The target is signal peptidase I from Pseudonocardia: MLADPQSARTRLVGRLLRIIRVQGDSMVPALHDGDRLLAVRPGPWRPLRPGVIVVGRVPAVAGGDGSALFIKRVLALPGEIARVPLDRLSAVQRSNDYRFGATIDGPDATWPVPAGHVFVKGDARDSADSVSWGAIPRGDLVGVVVARLPSS

The starting binder is a nanobody (VHH): QWQLVESGGGLVQAGGSLRLSCTASGFNEEDILMGWYRQTAGNEREWVAFILGDDEIDYADSVEGRFTISRDNAKNTVYLQMNSLKPEDTAVYYCAALDLGPTSPLNELYWGQGTPVTVSS

Here is the predicted structure of the unmutated complex.
């Protein structure tokens, strides 16, 4: 069974800042279920780079309904090659169904990232992300995480 | 090392006004996200307002229209003008800052000591 593609909840207010509540475990150990985060809308004040954490709309291919959100780490940017060691993938992800579209390069699975897209991956081994969905259009990003807020 | 110094809290009657100040030092002046949180006893810390640069401003719904955040670029100081105060605005108000520049400590908010505000009925 694939992991739930939805991994964040928020009220979508078209303002500069959003408060994000992490849902599920796709970003363990960096983020845990129930963590509260501060995210800024995408813009020049926090450039996308590999390693930043983003919030975006779950793509339709993954069952997104326009309101479902993911929270994942950017692995690769346009023109780069996303690279995931095969031993970091689950048995389900290593099957042909989940690495379809990847090129195997020694110990790694690789995906070229097209213009206008980013490749996102959860930190947990069992994460629904670009390994299954493909790269995400930049226009589907709604926030770039800038801080963890204190728990209650 | 960053420091945040808050002032302006106190006791005020409902309907009154207070102006909080927070001066930040020791950080890059580019793209500094500053703002205010508040906390009442036994409750979670609640976001109030943020400002990024000079003009990217956001408010919690509970204070929009009554509170105004502003920044004095020359002094690295943010202000929270609180008008039409209500007893439910009683809280300890915390200044918070995040330096979004390339040299910032990644993804940490820095907090002031807090300044108490009491609004009596």
């Amino acid at each position: 069974m694939l992991a739930d593609p939805q991994s964040a909840r928020t009220r979508l207010v078209g303002r500069l800042l959003r408060i994000i509540r992490v849902q599920g475990d796709s970003m363990v150990p960096a983020l845990h279920d129930g963590d509260r985060l501060l995210a800024v809308r995408p813009g020049p004040w926090r450039p996308l780079r590999p390693g930043v954490i983003v919030v975006g709309r779950v793509p339709a291919v993954a069952g997104g309904d326009g309101s479902a959100l993911f929270i994942k780490r950017v692995l690769a940017l346009p023109g780069e090659i996303a690279r995931v060691p095969l031993d970091r993938l689950s048995a389900v992800q290593r099957s042909n169904d989940y690495r379809f579209g990847a090129t195997i390069d020694g110990p790694d699975a690789t995906w070229p990232v097209p213009a206008g897209h980013v490749f996102v991956k959860g930190d947990a081994r069992d994460s629904a992300d670009s390994v299954s969905w493909g790269a995400i259009p930049r226009g589907d990003l709604v926030g770039v995480v800038v801080a963890r807020l204190p728990s209650s | 090392q960053w420091q945040l110094v808050e002032s302006g809290g106190g006791l005020v009657q409902a309907g009154g006004s207070l102006r909080l100040s927070c001066t930040a030092s020791g950080f890059n002046e580019e793209d500094i996200l500053m703002g205010w949180y508040r906390q009442t006893a036994g409750n979670e810390r609640e976001w109030v307002a943020f400002i990024l640069g000079d003009d990217e401003i956001d408010y919690a719904d509970s204070v929009e229209g009554r509170f105004t955040i502003s920044r004095d670029n020359a002094k690295n100081t943010v202000y929270l003008q609180m008008n039409s105060l209500k007893p439910e605005d009683t809280a300890v108000y915390y200044c918070a800052a995040l330096d979004l520049g390339p040299t910032s400590p990644l993804n940490e908010l820095y907090w002031g000591q807090g300044t108490p505000v009491t609004v009596s009925s």

The target site combines hydrophobic strand residues, including L17, I19, L38, V40, V146 and A147, with loop residues such as L16, W45 and L149. Arginines are plentiful, among them R15, R21, R36 and R46. Numbering is sequential along each chain and follows no antibody scheme. All structures described here, and all gains, losses and neutral effects, are computed estimates rather than measurements.

Trial 1 makes the replacement L98M in the binder's CDR3. The starting design cannot be placed reliably on the target, so L98 has no assignable partners. For the L98M variant, binding is predicted to deteriorate. Its placement is also uncertain, which leaves no contacts to explain the decline.

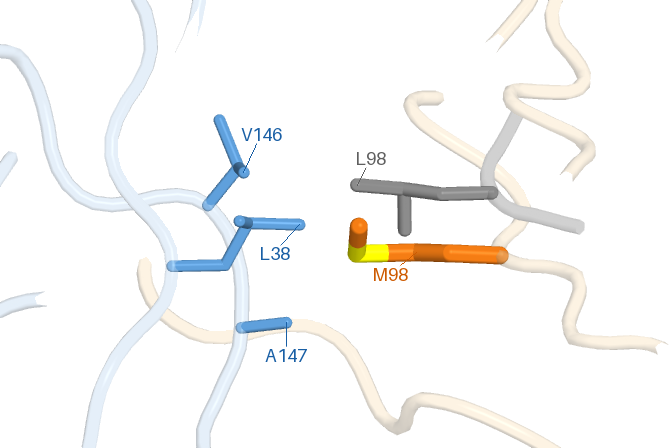
L98M is shown with the old side chain in gray, the new one in orange, and target residues L38, V146 and A147 in blue. Only one of the repeated predictions is pictured each time, with dashes for its possible hydrogen bonds; a bond that most other predictions lack is treated as absent in the text.

Trial 2 returns to the starting design for D58W in CDR2, where the aspartate's partners are likewise unknown. The prediction for the binder is that D58W makes it bind worse. A large aromatic ring replaces a small acid, but without a dependable pose we cannot say whether size or charge matters.

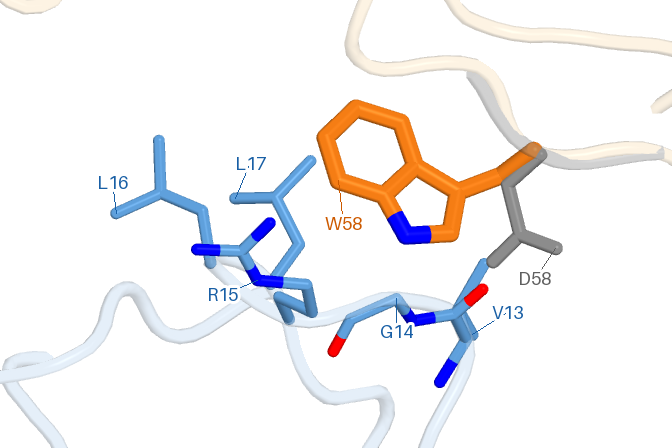
D58W is shown, with the binders superimposed, beside target residues V13 to L17.

Trial 3 tests L109I in CDR3 of the starting design, again with no known contacts for the old residue. Taken on its own, L109I is predicted to favor binding. The binder now adopts a defined pose, with I109 against target A147. Moving the side-chain branch nearer the backbone may favor an extended conformation that suits this target strand. This variant becomes the current lead.

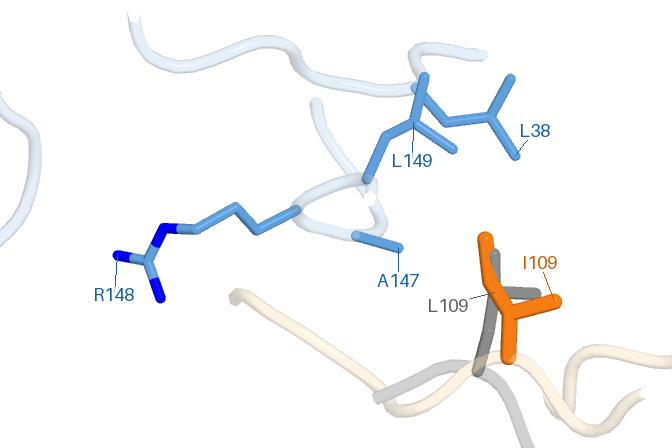
L109I is shown with target residues L38, A147, R148 and L149.

Trial 4 adds L100Y to the current lead. In CDR3, L100 rests on target V146 and hydrogen-bonds through its backbone to target R46. For this variant, predicted binding stays about the same. The tyrosine lies against target W45, R46 and V146, without the backbone bond. Binder W47 and F50 gain contact with target L17 and L16 respectively, while binder E56 loses its salt bridge to target R41. Gains and losses plausibly cancel, and the replacement is not kept.

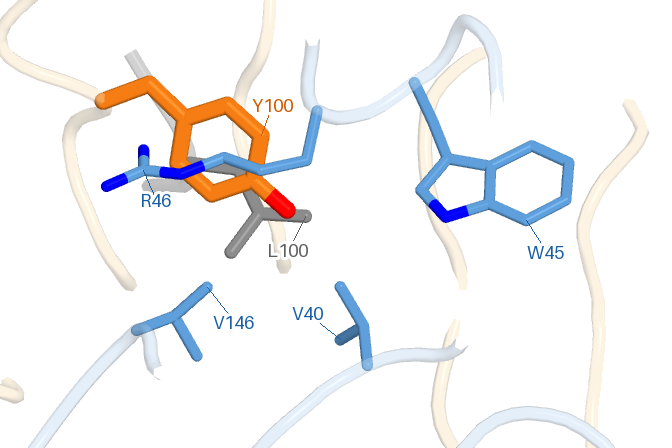
L100Y is shown with target residues V40, W45, R46 and V146.

Trial 5 makes E56V in CDR2, where the glutamate pairs with target R41 and leans on target W45. The computed verdict is that E56V makes the binder bind far worse. No reliable pose remains. Valine is short and uncharged, so it probably cannot substitute for an acid reaching toward arginine.

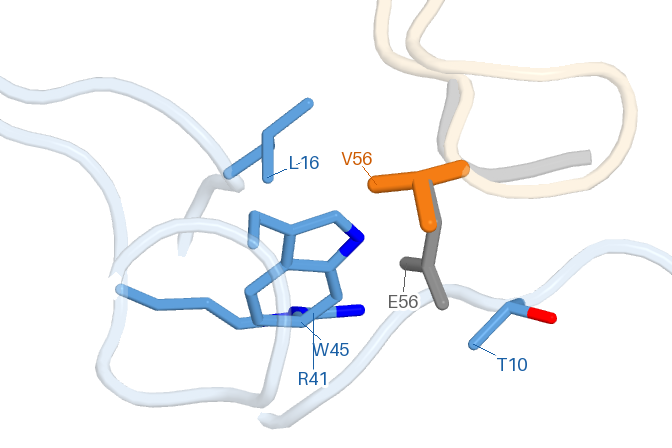
E56V is superimposed on the current lead's pose, beside target T10, L16, R41 and W45.

Trial 6 introduces S104P in CDR3, where the serine's backbone hydrogen-bonds to target R46. By itself, S104P appears neutral for modelled binding. Proline only grazes R46, binder G101 loses its backbone bond to that arginine, and binder L98 leaves target A147. These contacts seem dispensable here, but with no gain the serine stays.

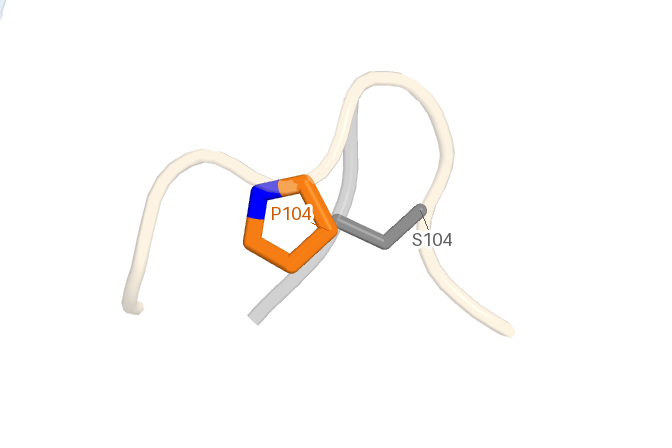
S104P is shown with no target residue near enough to draw.

Trial 7 tests F50R in CDR2, where the phenylalanine sits against target L17. For the F50R variant, binding is expected to deteriorate sharply. The binder no longer has a clear placement. A likely reason is that arginine puts a charge against a hydrophobic patch, on a target surface already rich in positive residues.

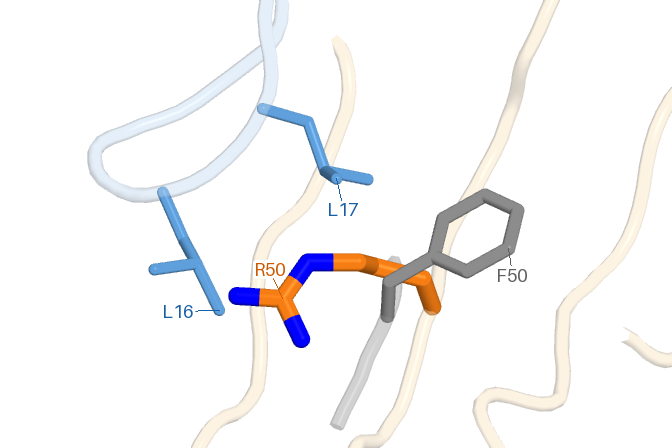
F50R is shown with target residues L16 and L17.

Trial 8 makes L52H, at a CDR2 leucine that touches target L16 and W45. The prediction is that L52H makes the nanobody bind worse. Its pose becomes uncertain. The polar histidine ring is presumably a poorer partner than leucine for these nonpolar side chains.

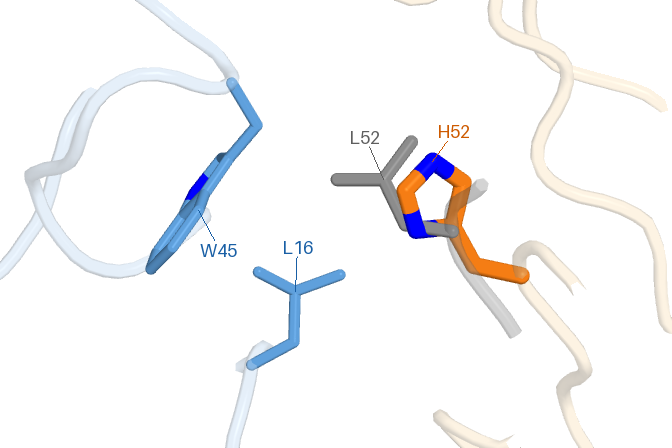
L52H is shown with target residues L16 and W45.

Trial 9 introduces L106Y in CDR3, where the leucine rests on target A147. Taken alone, L106Y is predicted to disfavor binding. The variant cannot be placed with confidence. The longer, rigid ring and its hydroxyl may fit poorly where an aliphatic side chain sat.

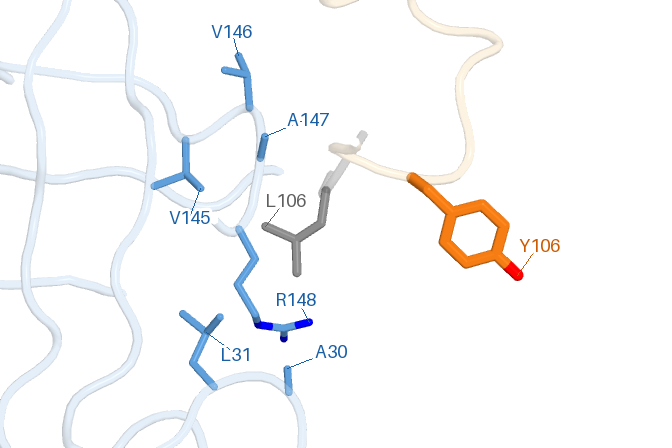
L106Y is superimposed on the current lead's pose, beside target A30, L31 and V145 to R148.

Trial 10 tests Y59R in CDR2, where the tyrosine's backbone hydrogen-bonds to target R15. For this variant, computed binding persists essentially unchanged. The new arginine makes only glancing contact with R15, and binder E56 loses its packing against target W45. The tyrosine side chain probably contributes little to the interface. The current lead stands.

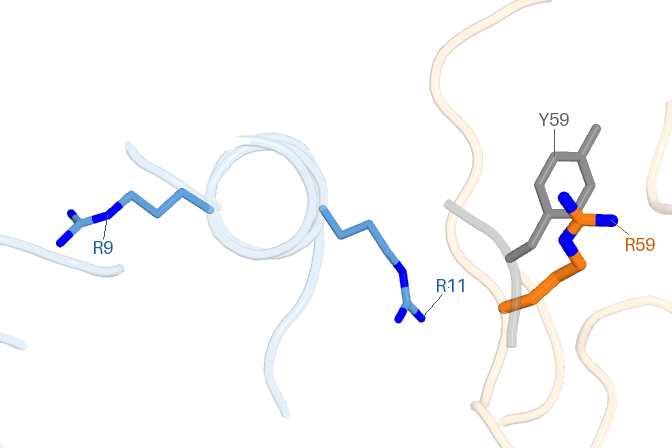
Y59R is shown with target residues R9 and R11.

Trial 11 makes S104Q, revisiting the serine whose backbone bonds to target R46. In the prediction, S104Q makes the binder bind no differently. Glutamine keeps that bond, although binder L100 and G101 lose theirs to R46. Together with the proline result, this suggests that position 104 asks little of its side chain. The replacement is not carried forward.

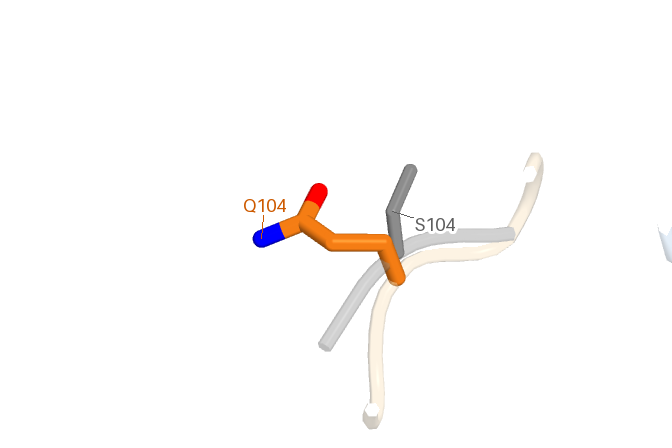
S104Q is shown with no target residue within drawing range.

Trial 12 introduces E56Y, at the glutamate that meets target R41 and W45. On its own, E56Y is predicted to disfavor binding strongly. The defined pose disappears. Neither valine nor tyrosine can stand in for glutamate, which suggests that the negative charge matters. Since L100Y loses the salt bridge at no net cost, general attraction to this basic surface may count as well as the specific pairing.

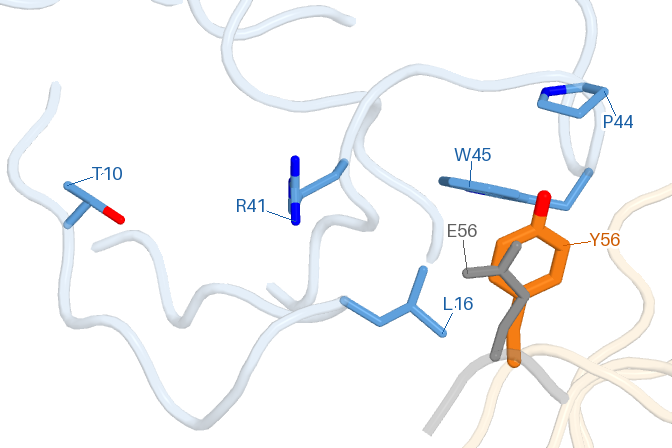
E56Y is superimposed on the current lead's pose, beside target T10, L16, R41, P44 and W45.

Trial 13 tests N107D in CDR3, where the asparagine forms a backbone-to-backbone hydrogen bond with target V146. For the N107D variant, predicted binding is about the same. Aspartate only brushes target V146 and A147, and binder L100, G101 and P105 lose their backbone bonds to target R46. The added negative charge might compensate, but the contacts alone do not explain the tolerance. N107 stays.

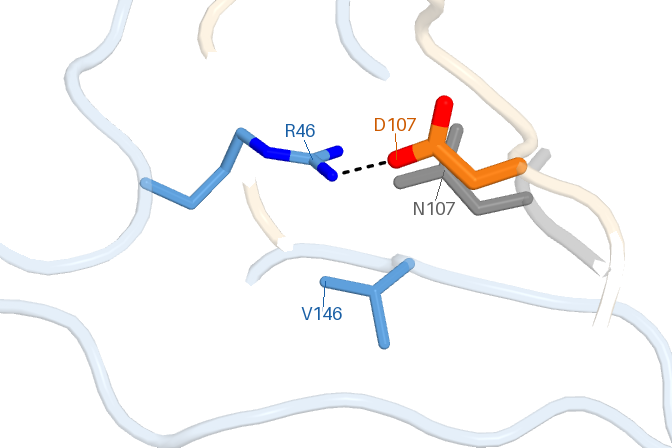
N107D is shown with target residues R46 and V146.

Trial 14 makes D55A, at a CDR2 aspartate with no persistent target partner. The binder is expected to bind much as before. Alanine also finds no steady partner, and binder L100 loses its backbone bond to target R46. Unlike its neighbor E56, this acid seems dispensable, so the location of a charge probably matters. The current lead is unchanged.

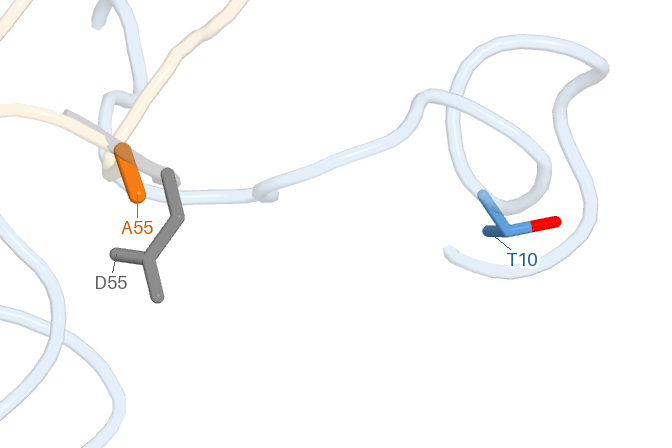
D55A is shown with target residue T10.

Trial 15 introduces L106D, at the leucine lying against target A147. Taken on its own, L106D appears to weaken modelled binding. No trustworthy placement emerges. Both a large aromatic and a small acid fall short here, which points to a need for leucine's nonpolar character and shape.

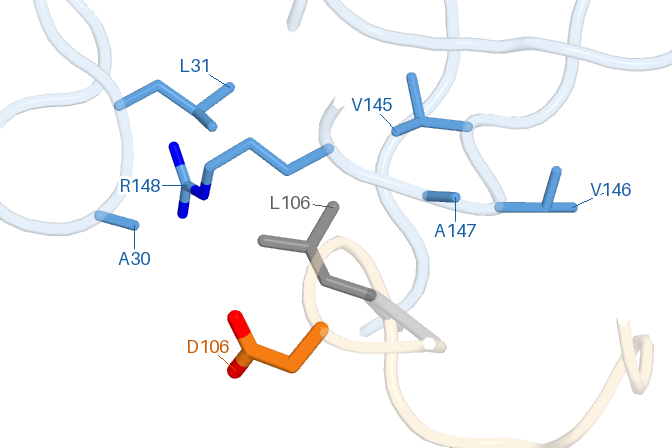
L106D is shown with target residues A30, L31 and V145 to R148.

Trial 16 tests D58M in CDR2. In the current lead, D58 nestles against target R15 and L16 and hydrogen-bonds to the backbone of target L16 and L17. For this variant, predicted binding deteriorates greatly. The pose is no longer defined. A carboxylate can accept hydrogen bonds from successive backbone amides, a role that probably neither methionine nor the earlier tryptophan can fill.

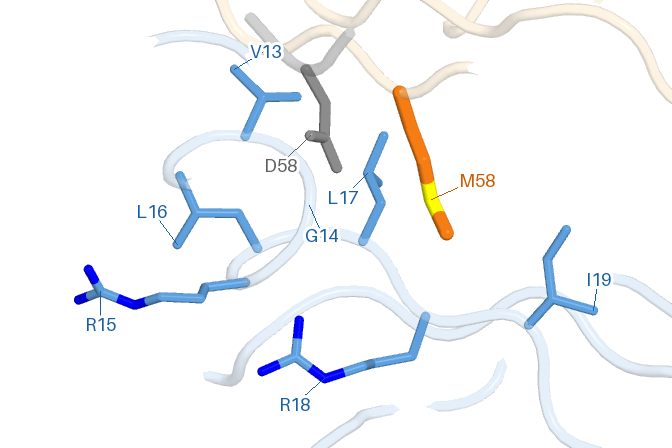
D58M is shown with target residues V13 to I19.

Trial 17 makes L98T in CDR3, where the current lead's leucine presses against target V146 and A147. The prediction is that L98T makes the binder bind far better. Threonine itself only skims target L38 and V146, and the gains appear in the framework: binder Y37 meets target L149, while binder E44 forms a salt bridge with target R21 and lies against target R36. A shorter side chain may let the framework settle closer. That would also fit the decline with the longer methionine, although that trial lacks I109. This variant becomes the current lead.

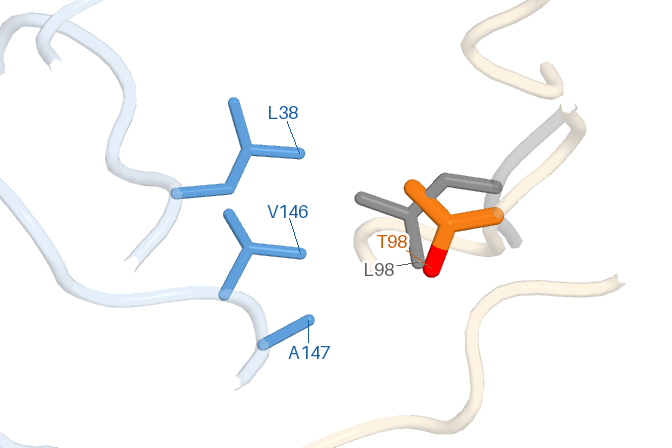
L98T is shown with target residues L38, V146 and A147.

The best design overall carries L109I and L98T: QWQLVESGGGLVQAGGSLRLSCTASGFNEEDILMGWYRQTAGNEREWVAFILGDDEIDYADSVEGRFTISRDNAKNTVYLQMNSLKPEDTAVYYCAATDLGPTSPLNEIYWGQGTPVTVSS

It is predicted to bind far better than the starting design, with moderate confidence in the modelled interface.

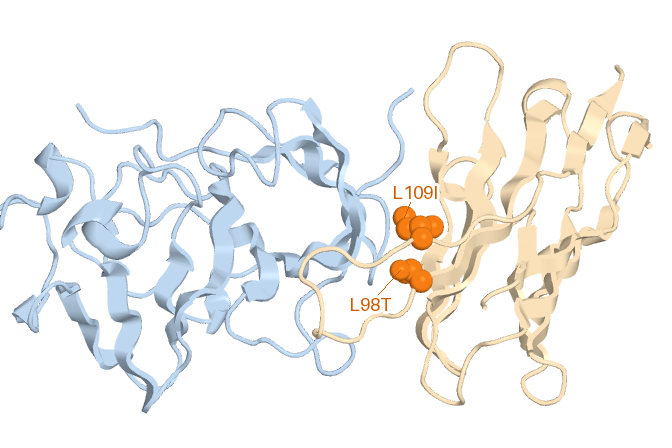
The final complex is shown with the target in pale blue, the binder in pale orange, and the changed side chains T98 and I109 as orange spheres.

For this target, the predictions favor fitted hydrophobic contacts supported by well-placed acids. In CDR2, they favor nonpolar F50 against target L17 and L52 against target L16 and W45, with aspartate at 58 bonding to the backbone of target R15 to L17. Glutamate at 56 is worth keeping given how its replacements fare, although its salt bridge is not among the final contacts.

In CDR3, the predictions favor compact threonine at 98, isoleucine at 109 against target A147, and leucine at 106 against target L31 and A147. Binder L100 covers target V40, W45 and V146, and the loop's backbone bonds to target R46 and V146, with some freedom of side chain at 100, 104 and 107. The framework adds aromatic contacts, with Y37 on target L149, W47 on target V13, L17 and I19, and W111 on target P150, while binder E44 pairs with target R21 and R36. No trial tests these framework residues directly.

The predictions argue against polar or charged replacements in the hydrophobic contacts at 50, 52 and 106, against removing the acids at 56 and 58, and against a long side chain at 98.